The target is a VRR-NUC domain-containing protein: MIKESVLEQRLVKGAKNLDCFVRKIQFISHNGCPDRLLITPTGYLFWVEMKTAKGRLSTAQRRELELLQRYGQRIYVLTSVGEIDGFLEMLKCYLT

The starting design is an antibody Fv: VH: QVQLVQSGAEVKKPGSSVKVSCKASGGTLLSRYAHWVRQAPGQGLEWMGIINLRTGTTYYNQRFKGRVTITADESTSTAYMELSSLRSEDTAVYYCARELLPSGSPGTFRVWGQGTLVTVSS VL: DIVMTQTPLSLSVTPGQPASISCRSSQSLQVEPNVNFLHWYLQKPGQSPQLLIYEVSKRDSGVPDRFSGSGSGTDFTLKISRVEAEDVGVYYCMQGRTVPRTFGQGTKLEIK

This is the structural model for those sequences.
């Protein structure tokens, strides 16, 4: 099983190599904030939660992601190297 | 209001080169990408290439087979397109186009230059 | 390269009547579920192209609501519910999914 931190490092490095703005984020006074915010050079915003294959979203995380989605946000929950690499490939459509 | 102002029209002989400039002014935030698109008389739009103004990284439409070179000066917000080994079929209006942050979809050309007519004749 | 095909290439429309333009791509333009990178431009006589609709159905700022877009995957449509004299020009679809960016051949709209 690959640790969540290793998955997150792969995401962050890959996104930065694509010239994306990447930040680890927290909400003050609210539970369930996604792990990372990504902004493409073209201004597209992505909210990414990292989980291992055995990891689960908490109730607070699930609620917060659903609420963000209702506000038109791009939500991704990534659980494997393959999913991260697929996400990075999809990001290339937002670069140019 | 953001504007893209291009250099003036040019008349060139076959085999020569032309370099067209495109300067952004009046600006709200622009994406760091600039695109070049051309239109031959009475014809449709043809995408030529893209540059990232921050990194200088480029991608060219292979239809031009290495004849196009796109460069930029980020400090003046100016992109340049040079087309070499000119042929009569390169007679066209050359446009620069840019995306406007933050509301752009990738590759949407919300801001266009006025166009630069390049005429290639012997 | 993704080939973009527009039909018809020419339209002549009586003012106040609807118009419809089809655009088909040789490959899917879907990037995410419910996100397709298909854009429409209008080039009025003597002018640079201007963005009309992006991501299939989103009108750019200042574009009247008589313009609408629909479709997904490889088949897309631009509709004008009531054509006005100011709508004359050439309409282009463009795919934004991959480089090189490619345009349809254009559809010339004229008033009868």
């Amino acid at each position: 099983m690959i640790k969540e931190s290793v998955l997150e490092q792969r995401l962050v490095k890959g996104a930065k190599n694509l010239d994306c703005f990447v930040r680890k984020i927290q909400f003050i006074s609210h539970n369930g904030c996604p792990d990372r915010l990504l902004i493409t050079p073209t201004g597209y915003l992505f909210w990414v939660e990292m989980k291992t294959a055995k990891g689960r979203l908490s109730t607070a995380q699930r609620r917060e992601l659903e609420l963000l989605q209702r506000y038109g946000q791009r939500i991704y929950v990534l659980t494997s190297v393959g999913e991260i690499d697929g996400f990075l490939e999809m990001l290339k459509c937002y670069l140019t | 209001q953001v504007q893209l102002v291009q250099s003036g029209a040019e008349v060139k002989k076959p085999g020569s080169s032309v370099k067209v400039s495109c300067k952004a002014s009046g600006g709200t935030l622009l994406s760091r990408y600039a695109h070049w698109v051309r239109q031959a008389p009475g014809q449709g739009l043809e995408w030529m290439g893209i540059i990232n103004l921050r990194t200088g990284t480029t991608y060219y439409n292979q239809r031009f087979k290495g004849r196009v070179t796109i460069t930029a000066d980020e400090s003046t917000s100016t992109a340049y397109m040079e087309l070499s080994s000119l042929r009569s079929e390169d007679t066209a209006v050359y446009y620069c186009a840019r995306e406007l942050l933050p509301s752009g979809s990738p590759g949407t050309f919300r801001v266009w230059g006025q166009g630069t007519l390049v005429t290639v004749s012997s | 390269d993704i080939v973009m095909t527009q039909t018809p290439l020419s339209l002549s429309v009586t003012p106040g009547q609807p118009a419809s333009i089809s655009c088909r791509s040789s490959q899917s333009l879907q990037v995410e579920p419910n996100v397709n990178f298909l854009h429409w431009y209008l080039q009025k006589p003597g002018q640079s192209p201007q963005l009309l609709i992006y991501e299939v159905s989103k009108r750019d700022s200042g574009v009247p609501d008589r313009f609408s877009g629909s479709g997904s995957g490889t088949d897309f449509t631009l509709k004008i519910s009531r054509v006005e004299a100011e709508d004359v020009g050439v309409y282009y679809c463009m795919q934004g999914r991959t480089v090189p960016r490619t345009f349809g051949q254009g559809t010339k709209l004229e008033i009868k």

Binder residues carry HC or LC for the heavy or light chain, numbered sequentially along each, and unprefixed residues are the target's. Every structure and binding effect here is computed, not measured.

The site comprises a C-terminal helix bearing Met90, Cys93, Tyr94 and Leu95, the terminal Thr96, and nearby loops and strands. HC Arg32 and HC Arg54 form salt bridges with Asp19, while HC Tyr33 and HC Leu101 rest on the loop at Thr42. CDR-L1 covers the helix, CDR-H3 reaches between it and Tyr44, and both chains meet at Thr96.

## Variant 1: LC Val31

The predicted effect of LC p.Val31Tyr on binding is detrimental. In the baseline, our best design so far, this CDR-L1 valine sits against Met90, Cys93 and Tyr94. Tyrosine gives no reliable pose, perhaps because its ring is too large for that patch of helix. Valine stays.

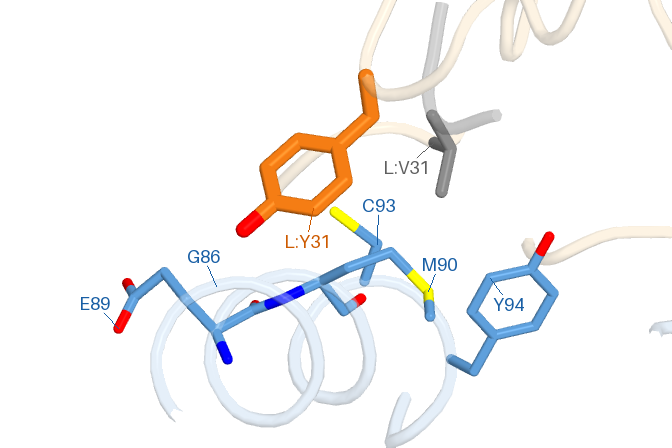
LC p.Val31Tyr beside Met90, Cys93 and Tyr94, with the old side chain gray, the new one orange and target residues blue. In every panel, a dashed line is a polar contact in that particular model; the description keeps to bonds found in a majority of the models.

## Variant 2: HC Pro106

Here's my read on HC p.Pro106Ala: probably no real difference in predicted affinity. This CDR-H3 proline lies against Tyr44, Cys93 and Tyr94. Alanine keeps only Tyr44 but adds a backbone hydrogen bond to it, which may offset the lost packing. The baseline keeps proline.

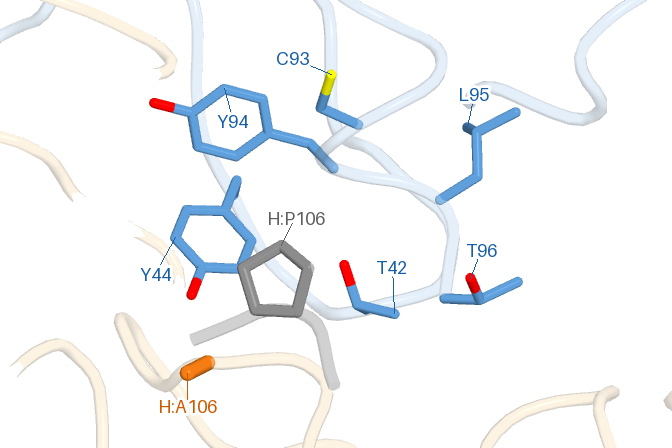
HC p.Pro106Ala with Tyr44, Cys93 and Tyr94.

## Variant 3: LC Phe37 and LC Arg97

With LC p.Phe37Asp and LC p.Arg97Gln together, modelled binding is impaired. The CDR-L1 phenylalanine covers Cys93 and Tyr94, whereas the CDR-L3 arginine only grazes Cys93. The variant cannot be placed confidently. Trading a packed ring for a carboxylate looks costly, but the swaps aren't separated here. Neither is kept.

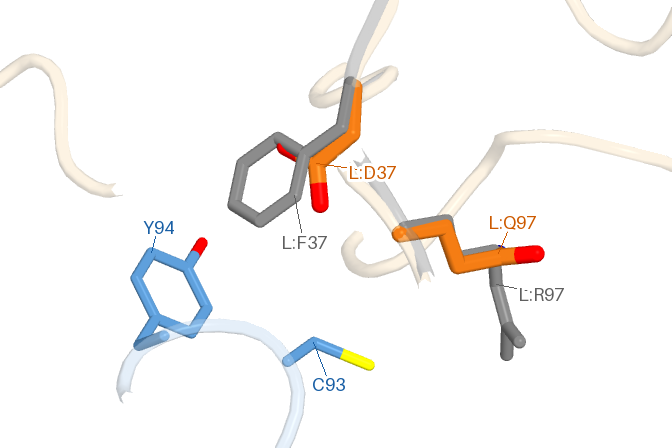
LC p.Phe37Asp and LC p.Arg97Gln, laid onto the baseline's pose beside Cys93 and Tyr94.

## Variant 4: LC Glu32

For LC p.Glu32Gln, the computed consequence for complex formation is essentially nil. The CDR-L1 glutamate forms a salt bridge with Arg74, hydrogen-bonds to Tyr76 and Tyr94, and leans on those rings and Met90. Glutamine retains just the Tyr76 and Met90 packing.

Elsewhere, CDR-H3 gains contacts with Gly43, Tyr44 and Arg74, while CDR-H1 loses its Pro41 packing and its salt bridge to Asp19. These shifts may cancel out. The baseline stands.

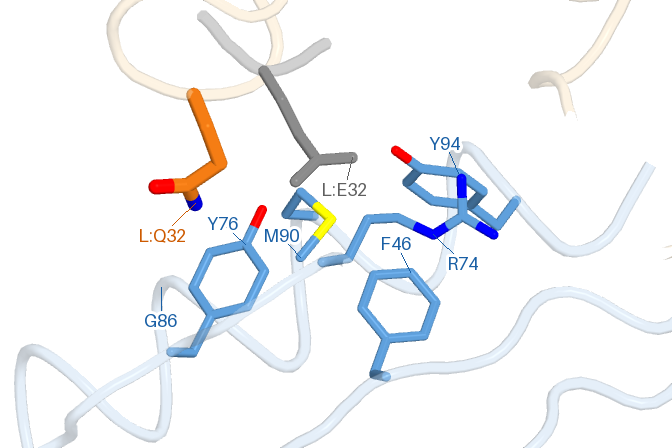
LC p.Glu32Gln among Arg74, Tyr76, Met90 and Tyr94.

## Variant 5: HC Pro106

The effect of HC p.Pro106Asn on predicted binding is neutral. Proline's packing against Tyr44 and Cys93 goes, but asparagine rests on Tyr94 and Thr96, hydrogen-bonds to the backbone of Cys93 and Thr96, and bonds to Tyr44 through its own backbone. HC Arg32 also settles against Asp19. The new polar bonds may only repay the cost of shedding water. Proline stays.

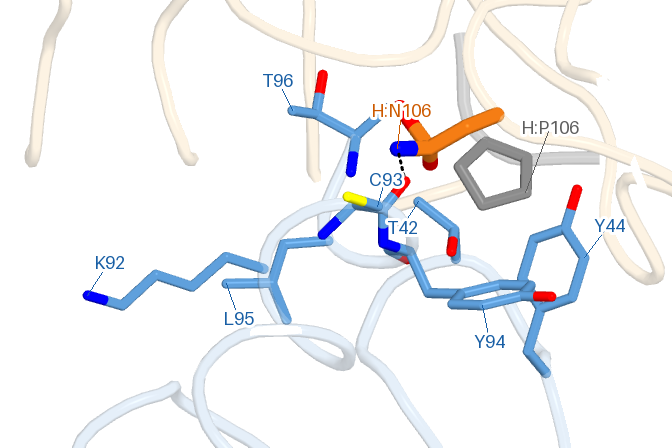
HC p.Pro106Asn with Tyr44, Cys93, Tyr94 and Thr96.

## Variant 6: LC Val31

I read LC p.Val31Gly as a loss in predicted affinity. Glycine removes the side chain that meets Met90, Cys93 and Tyr94, and no dependable complex emerges. Lost hydrophobic contact and a looser loop could both contribute. The swap is dropped.

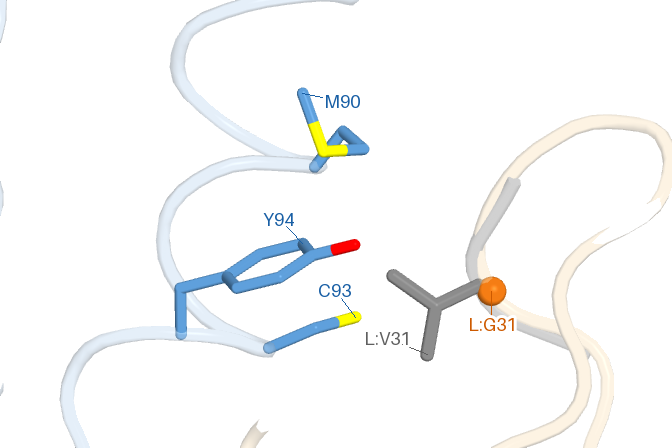
LC p.Val31Gly facing Met90, Cys93 and Tyr94.

## Variant 7: HC Pro106

Binding-wise, the HC p.Pro106Lys variant is predicted to be impaired. Where proline nestles among Tyr44, Cys93 and Tyr94, lysine leaves the docking uncertain. Since alanine and asparagine are tolerated, I suspect lysine's length or charge more than the missing ring. The baseline is unchanged.

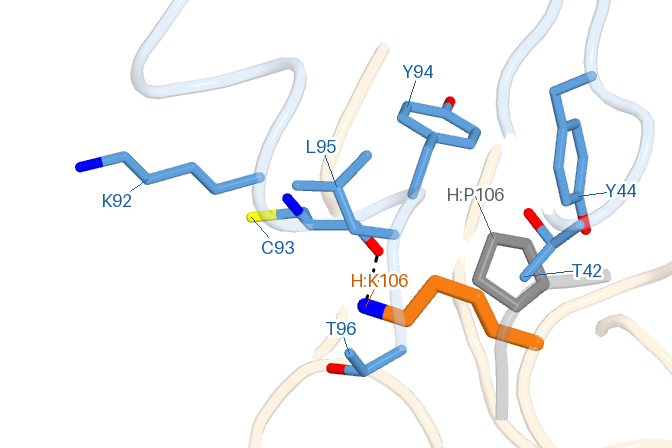
HC p.Pro106Lys near Tyr44, Lys92, Cys93 and Tyr94.

## Variant 8: LC Phe37

For LC p.Phe37Arg, the modelled consequence for complex formation is a loss. No trustworthy pose remains to compare with phenylalanine's contacts at Cys93 and Tyr94. A flexible, charged chain is presumably a poor substitute for a nonpolar ring on this surface. Phenylalanine stays.

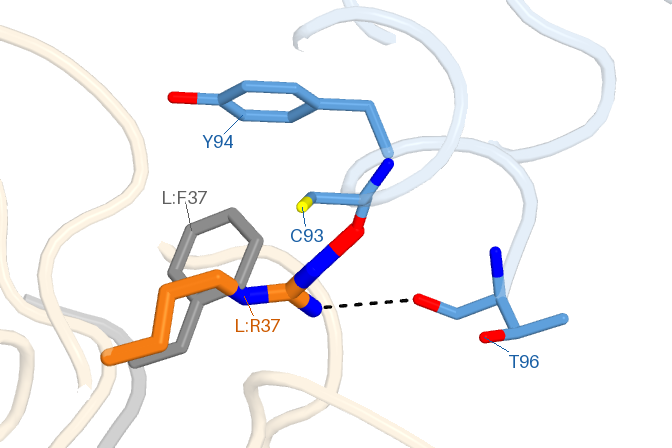
LC p.Phe37Arg with Cys93, Tyr94 and Thr96.

## Variant 9: LC Glu55

The computed effect of LC p.Glu55Tyr on binding is detrimental. This CDR-L2 glutamate only brushes Arg74, yet the variant has no convincing pose. So slight a contact doesn't explain the result, though longer-range charge attraction or added bulk might. The swap is not kept.

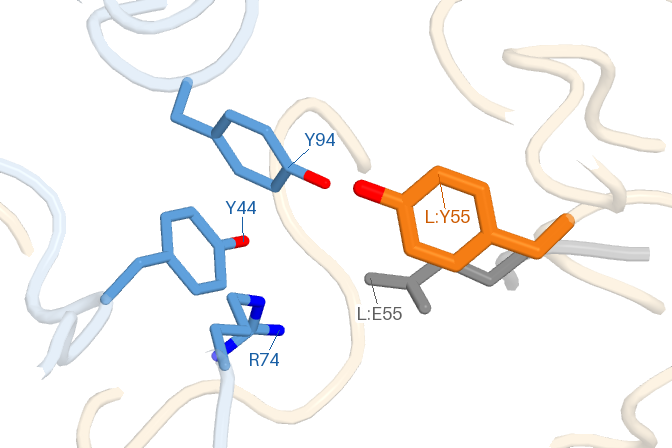
LC p.Glu55Tyr near Tyr44, Arg74 and Tyr94.

## Variant 10: HC Pro102

My read on HC p.Pro102Gly is a gain in predicted affinity. The CDR-H3 proline makes no consistent target contact, whereas glycine forms a main-chain hydrogen bond with the backbone of Thr42. Glycine has the amide hydrogen and torsional freedom that proline lacks, and either could help the loops meet.

The gain comes despite losing the LC Glu32 salt bridge to Arg74, HC Pro106 packing at Cys93 and LC Arg101 packing at Thr96. This variant becomes the baseline.

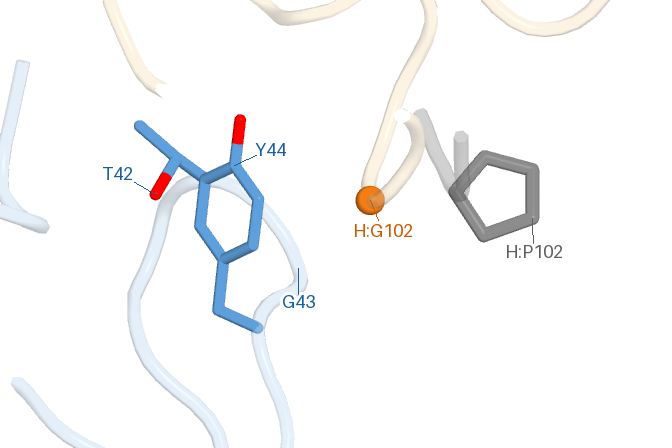
HC p.Pro102Gly alongside Thr42, Gly43 and Tyr44.

## Variant 11: LC Phe37

In predicted binding, the LC p.Phe37Tyr variant is severely impaired. Only a hydroxyl is added to the ring lying on Cys93 and Tyr94, yet the complex no longer models reliably. I infer that the hydroxyl finds no room or no hydrogen-bonding partner. Phenylalanine is retained.

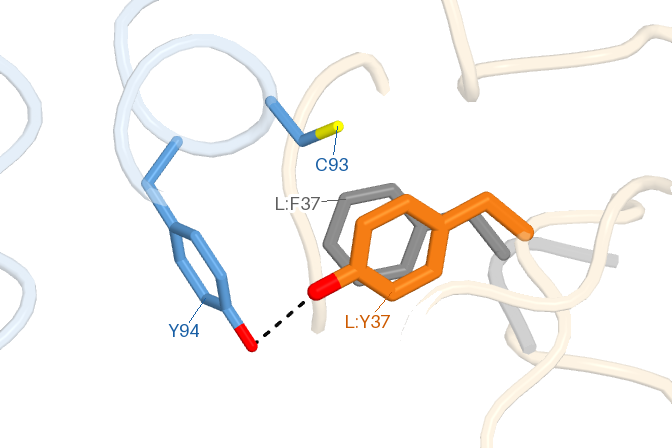
LC p.Phe37Tyr beside Cys93 and Tyr94.

## Variant 12: LC Val31

For LC p.Val31Leu, the expected consequence for complex formation is a large loss. Leucine is hydrophobic too, but yields no secure pose against Met90, Cys93 and Tyr94. Taken with tyrosine and glycine, this suggests that valine's compact, beta-branched shape matters. The baseline keeps it.

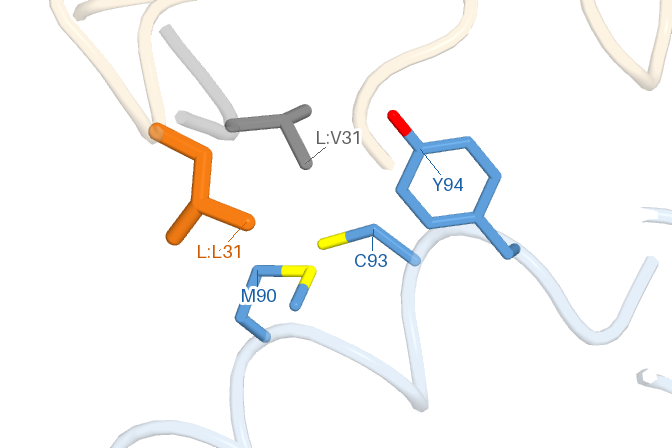
LC p.Val31Leu, superposed on the baseline's pose with Met90, Cys93 and Tyr94.

## Variant 13: HC Glu99

The predicted effect of HC p.Glu99Pro on binding is favorable. Glutamate, at the base of CDR-H3, hardly reaches Thr96, and proline has no persistent contact, so the contacts offer no explanation. Proline may brace the loop, or removing the charge may help. The swap joins the baseline.

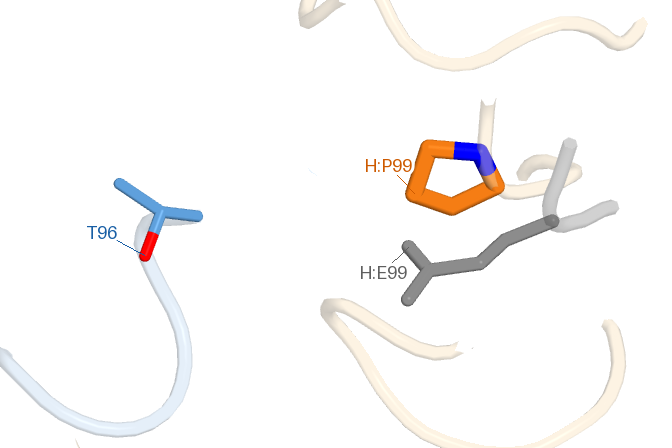
HC p.Glu99Pro with Thr96.

## Variant 14: HC Gly107

I read HC p.Gly107Gln as a loss in computed affinity. In the current baseline this CDR-H3 glycine just skims Thr96. Glutamine adds packing against Tyr44, and LC Glu32 regains its salt bridge with Arg74, so the contacts alone would mislead us. The loop may need a backbone conformation that suits glycine, which stays.

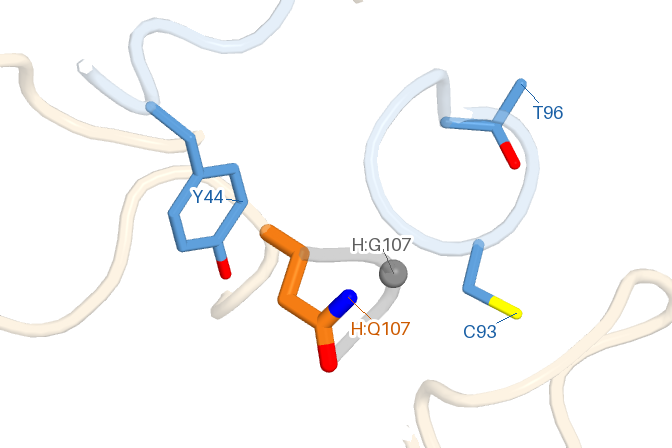
HC p.Gly107Gln near Tyr44, Cys93 and Thr96.

## Variant 15: HC Gly104 and LC Gly96

With HC p.Gly104Arg and LC p.Gly96Ser together, modelled binding is greatly improved. In CDR-H3, glycine's backbone hydrogen bond to Tyr44 gives way to a glancing contact from arginine. In CDR-L3, serine grazes Cys93 much as glycine does. HC Leu101 gains packing against Gly43.

These modest changes hardly account for so large an effect. Replacing glycines may steady the loops, but neither swap can be credited alone. Both enter the baseline.

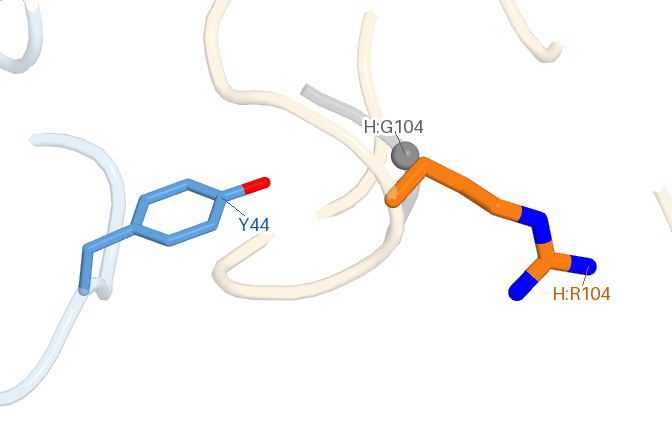
HC p.Gly104Arg beside Tyr44.

## Variant 16: HC Ile50 and HC Ser103

For HC p.Ile50Val with HC p.Ser103His, the predicted consequence for complex formation is a large loss. Valine preserves isoleucine's CDR-H2 contact with Thr96. In CDR-H3, serine's backbone hydrogen bond to Tyr44 disappears, and histidine makes no lasting contact.

HC Leu101 also leaves Thr42 and Gly43, and HC Arg32 loses its bond to the Pro41 backbone. New HC Tyr33 packing at Pro41 and Leu95 and an HC Asn52 hydrogen bond to Asp19 apparently don't compensate. I suspect a displaced CDR-H3, though either swap could be responsible. Neither is kept.

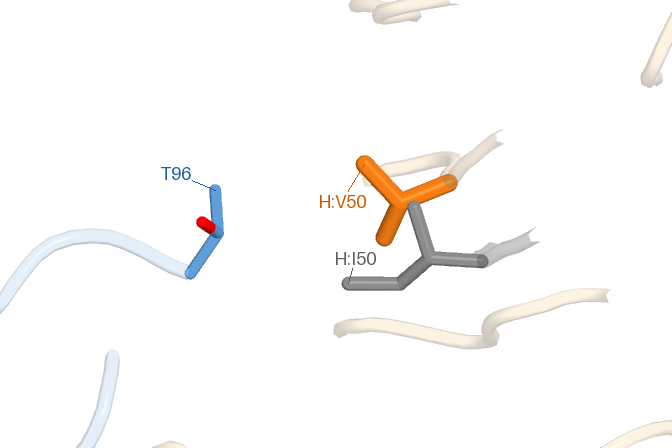
HC p.Ile50Val next to Thr96.

## The resulting design

The best design carries HC p.Glu99Pro, HC p.Pro102Gly, HC p.Gly104Arg and LC p.Gly96Ser. Its interface is modelled confidently, and it is predicted to bind far better than the starting Fv.

Its sequence is: VH: QVQLVQSGAEVKKPGSSVKVSCKASGGTLLSRYAHWVRQAPGQGLEWMGIINLRTGTTYYNQRFKGRVTITADESTSTAYMELSSLRSEDTAVYYCARPLLGSRSPGTFRVWGQGTLVTVSS VL: DIVMTQTPLSLSVTPGQPASISCRSSQSLQVEPNVNFLHWYLQKPGQSPQLLIYEVSKRDSGVPDRFSGSGSGTDFTLKISRVEAEDVGVYYCMQSRTVPRTFGQGTKLEIK

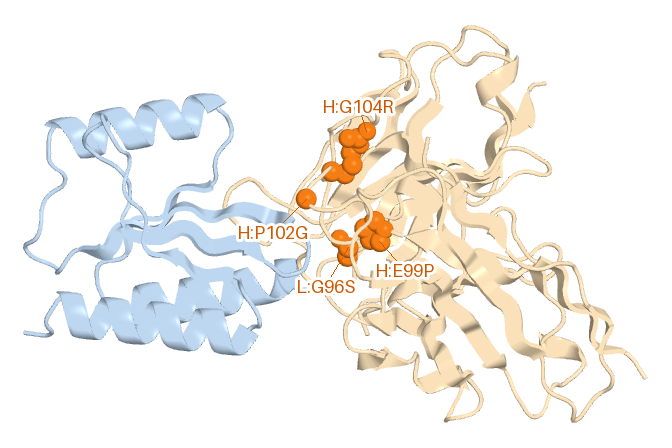
The whole final complex, with the target pale blue, the binder pale orange and side chains that differ from the start as orange spheres.

On the target's helix, the predictions favor closely fitted nonpolar side chains: valine at LC 31 against Met90, Cys93 and Tyr94, and phenylalanine at LC 37 against Cys93 and Tyr94. They disfavor every replacement tried, even leucine for the valine or tyrosine for the phenylalanine.

Along Thr42 to Tyr44, they favor a CDR-H3 that packs through HC Leu101 and hydrogen-bonds through the backbone of HC Gly102, HC Ser103 and HC Ser105. Loop shape seems to count for more than added contacts, with proline preferred at HC 99, glycine at HC 102 and HC 107, and HC Arg104 and LC Ser96 supported only as a pair. HC 106 accepts proline, alanine or asparagine.

The final model also keeps HC Arg32 and HC Arg54 on Asp19, and HC Tyr33, HC Ile50 and LC Arg101 around Thr96, although no variant tests these singly. The LC Glu32 salt bridge to Arg74 appears dispensable. The predictions argue against lysine at HC 106, glutamine at HC 107, tyrosine at LC 55, and combining HC Val50 with HC His103.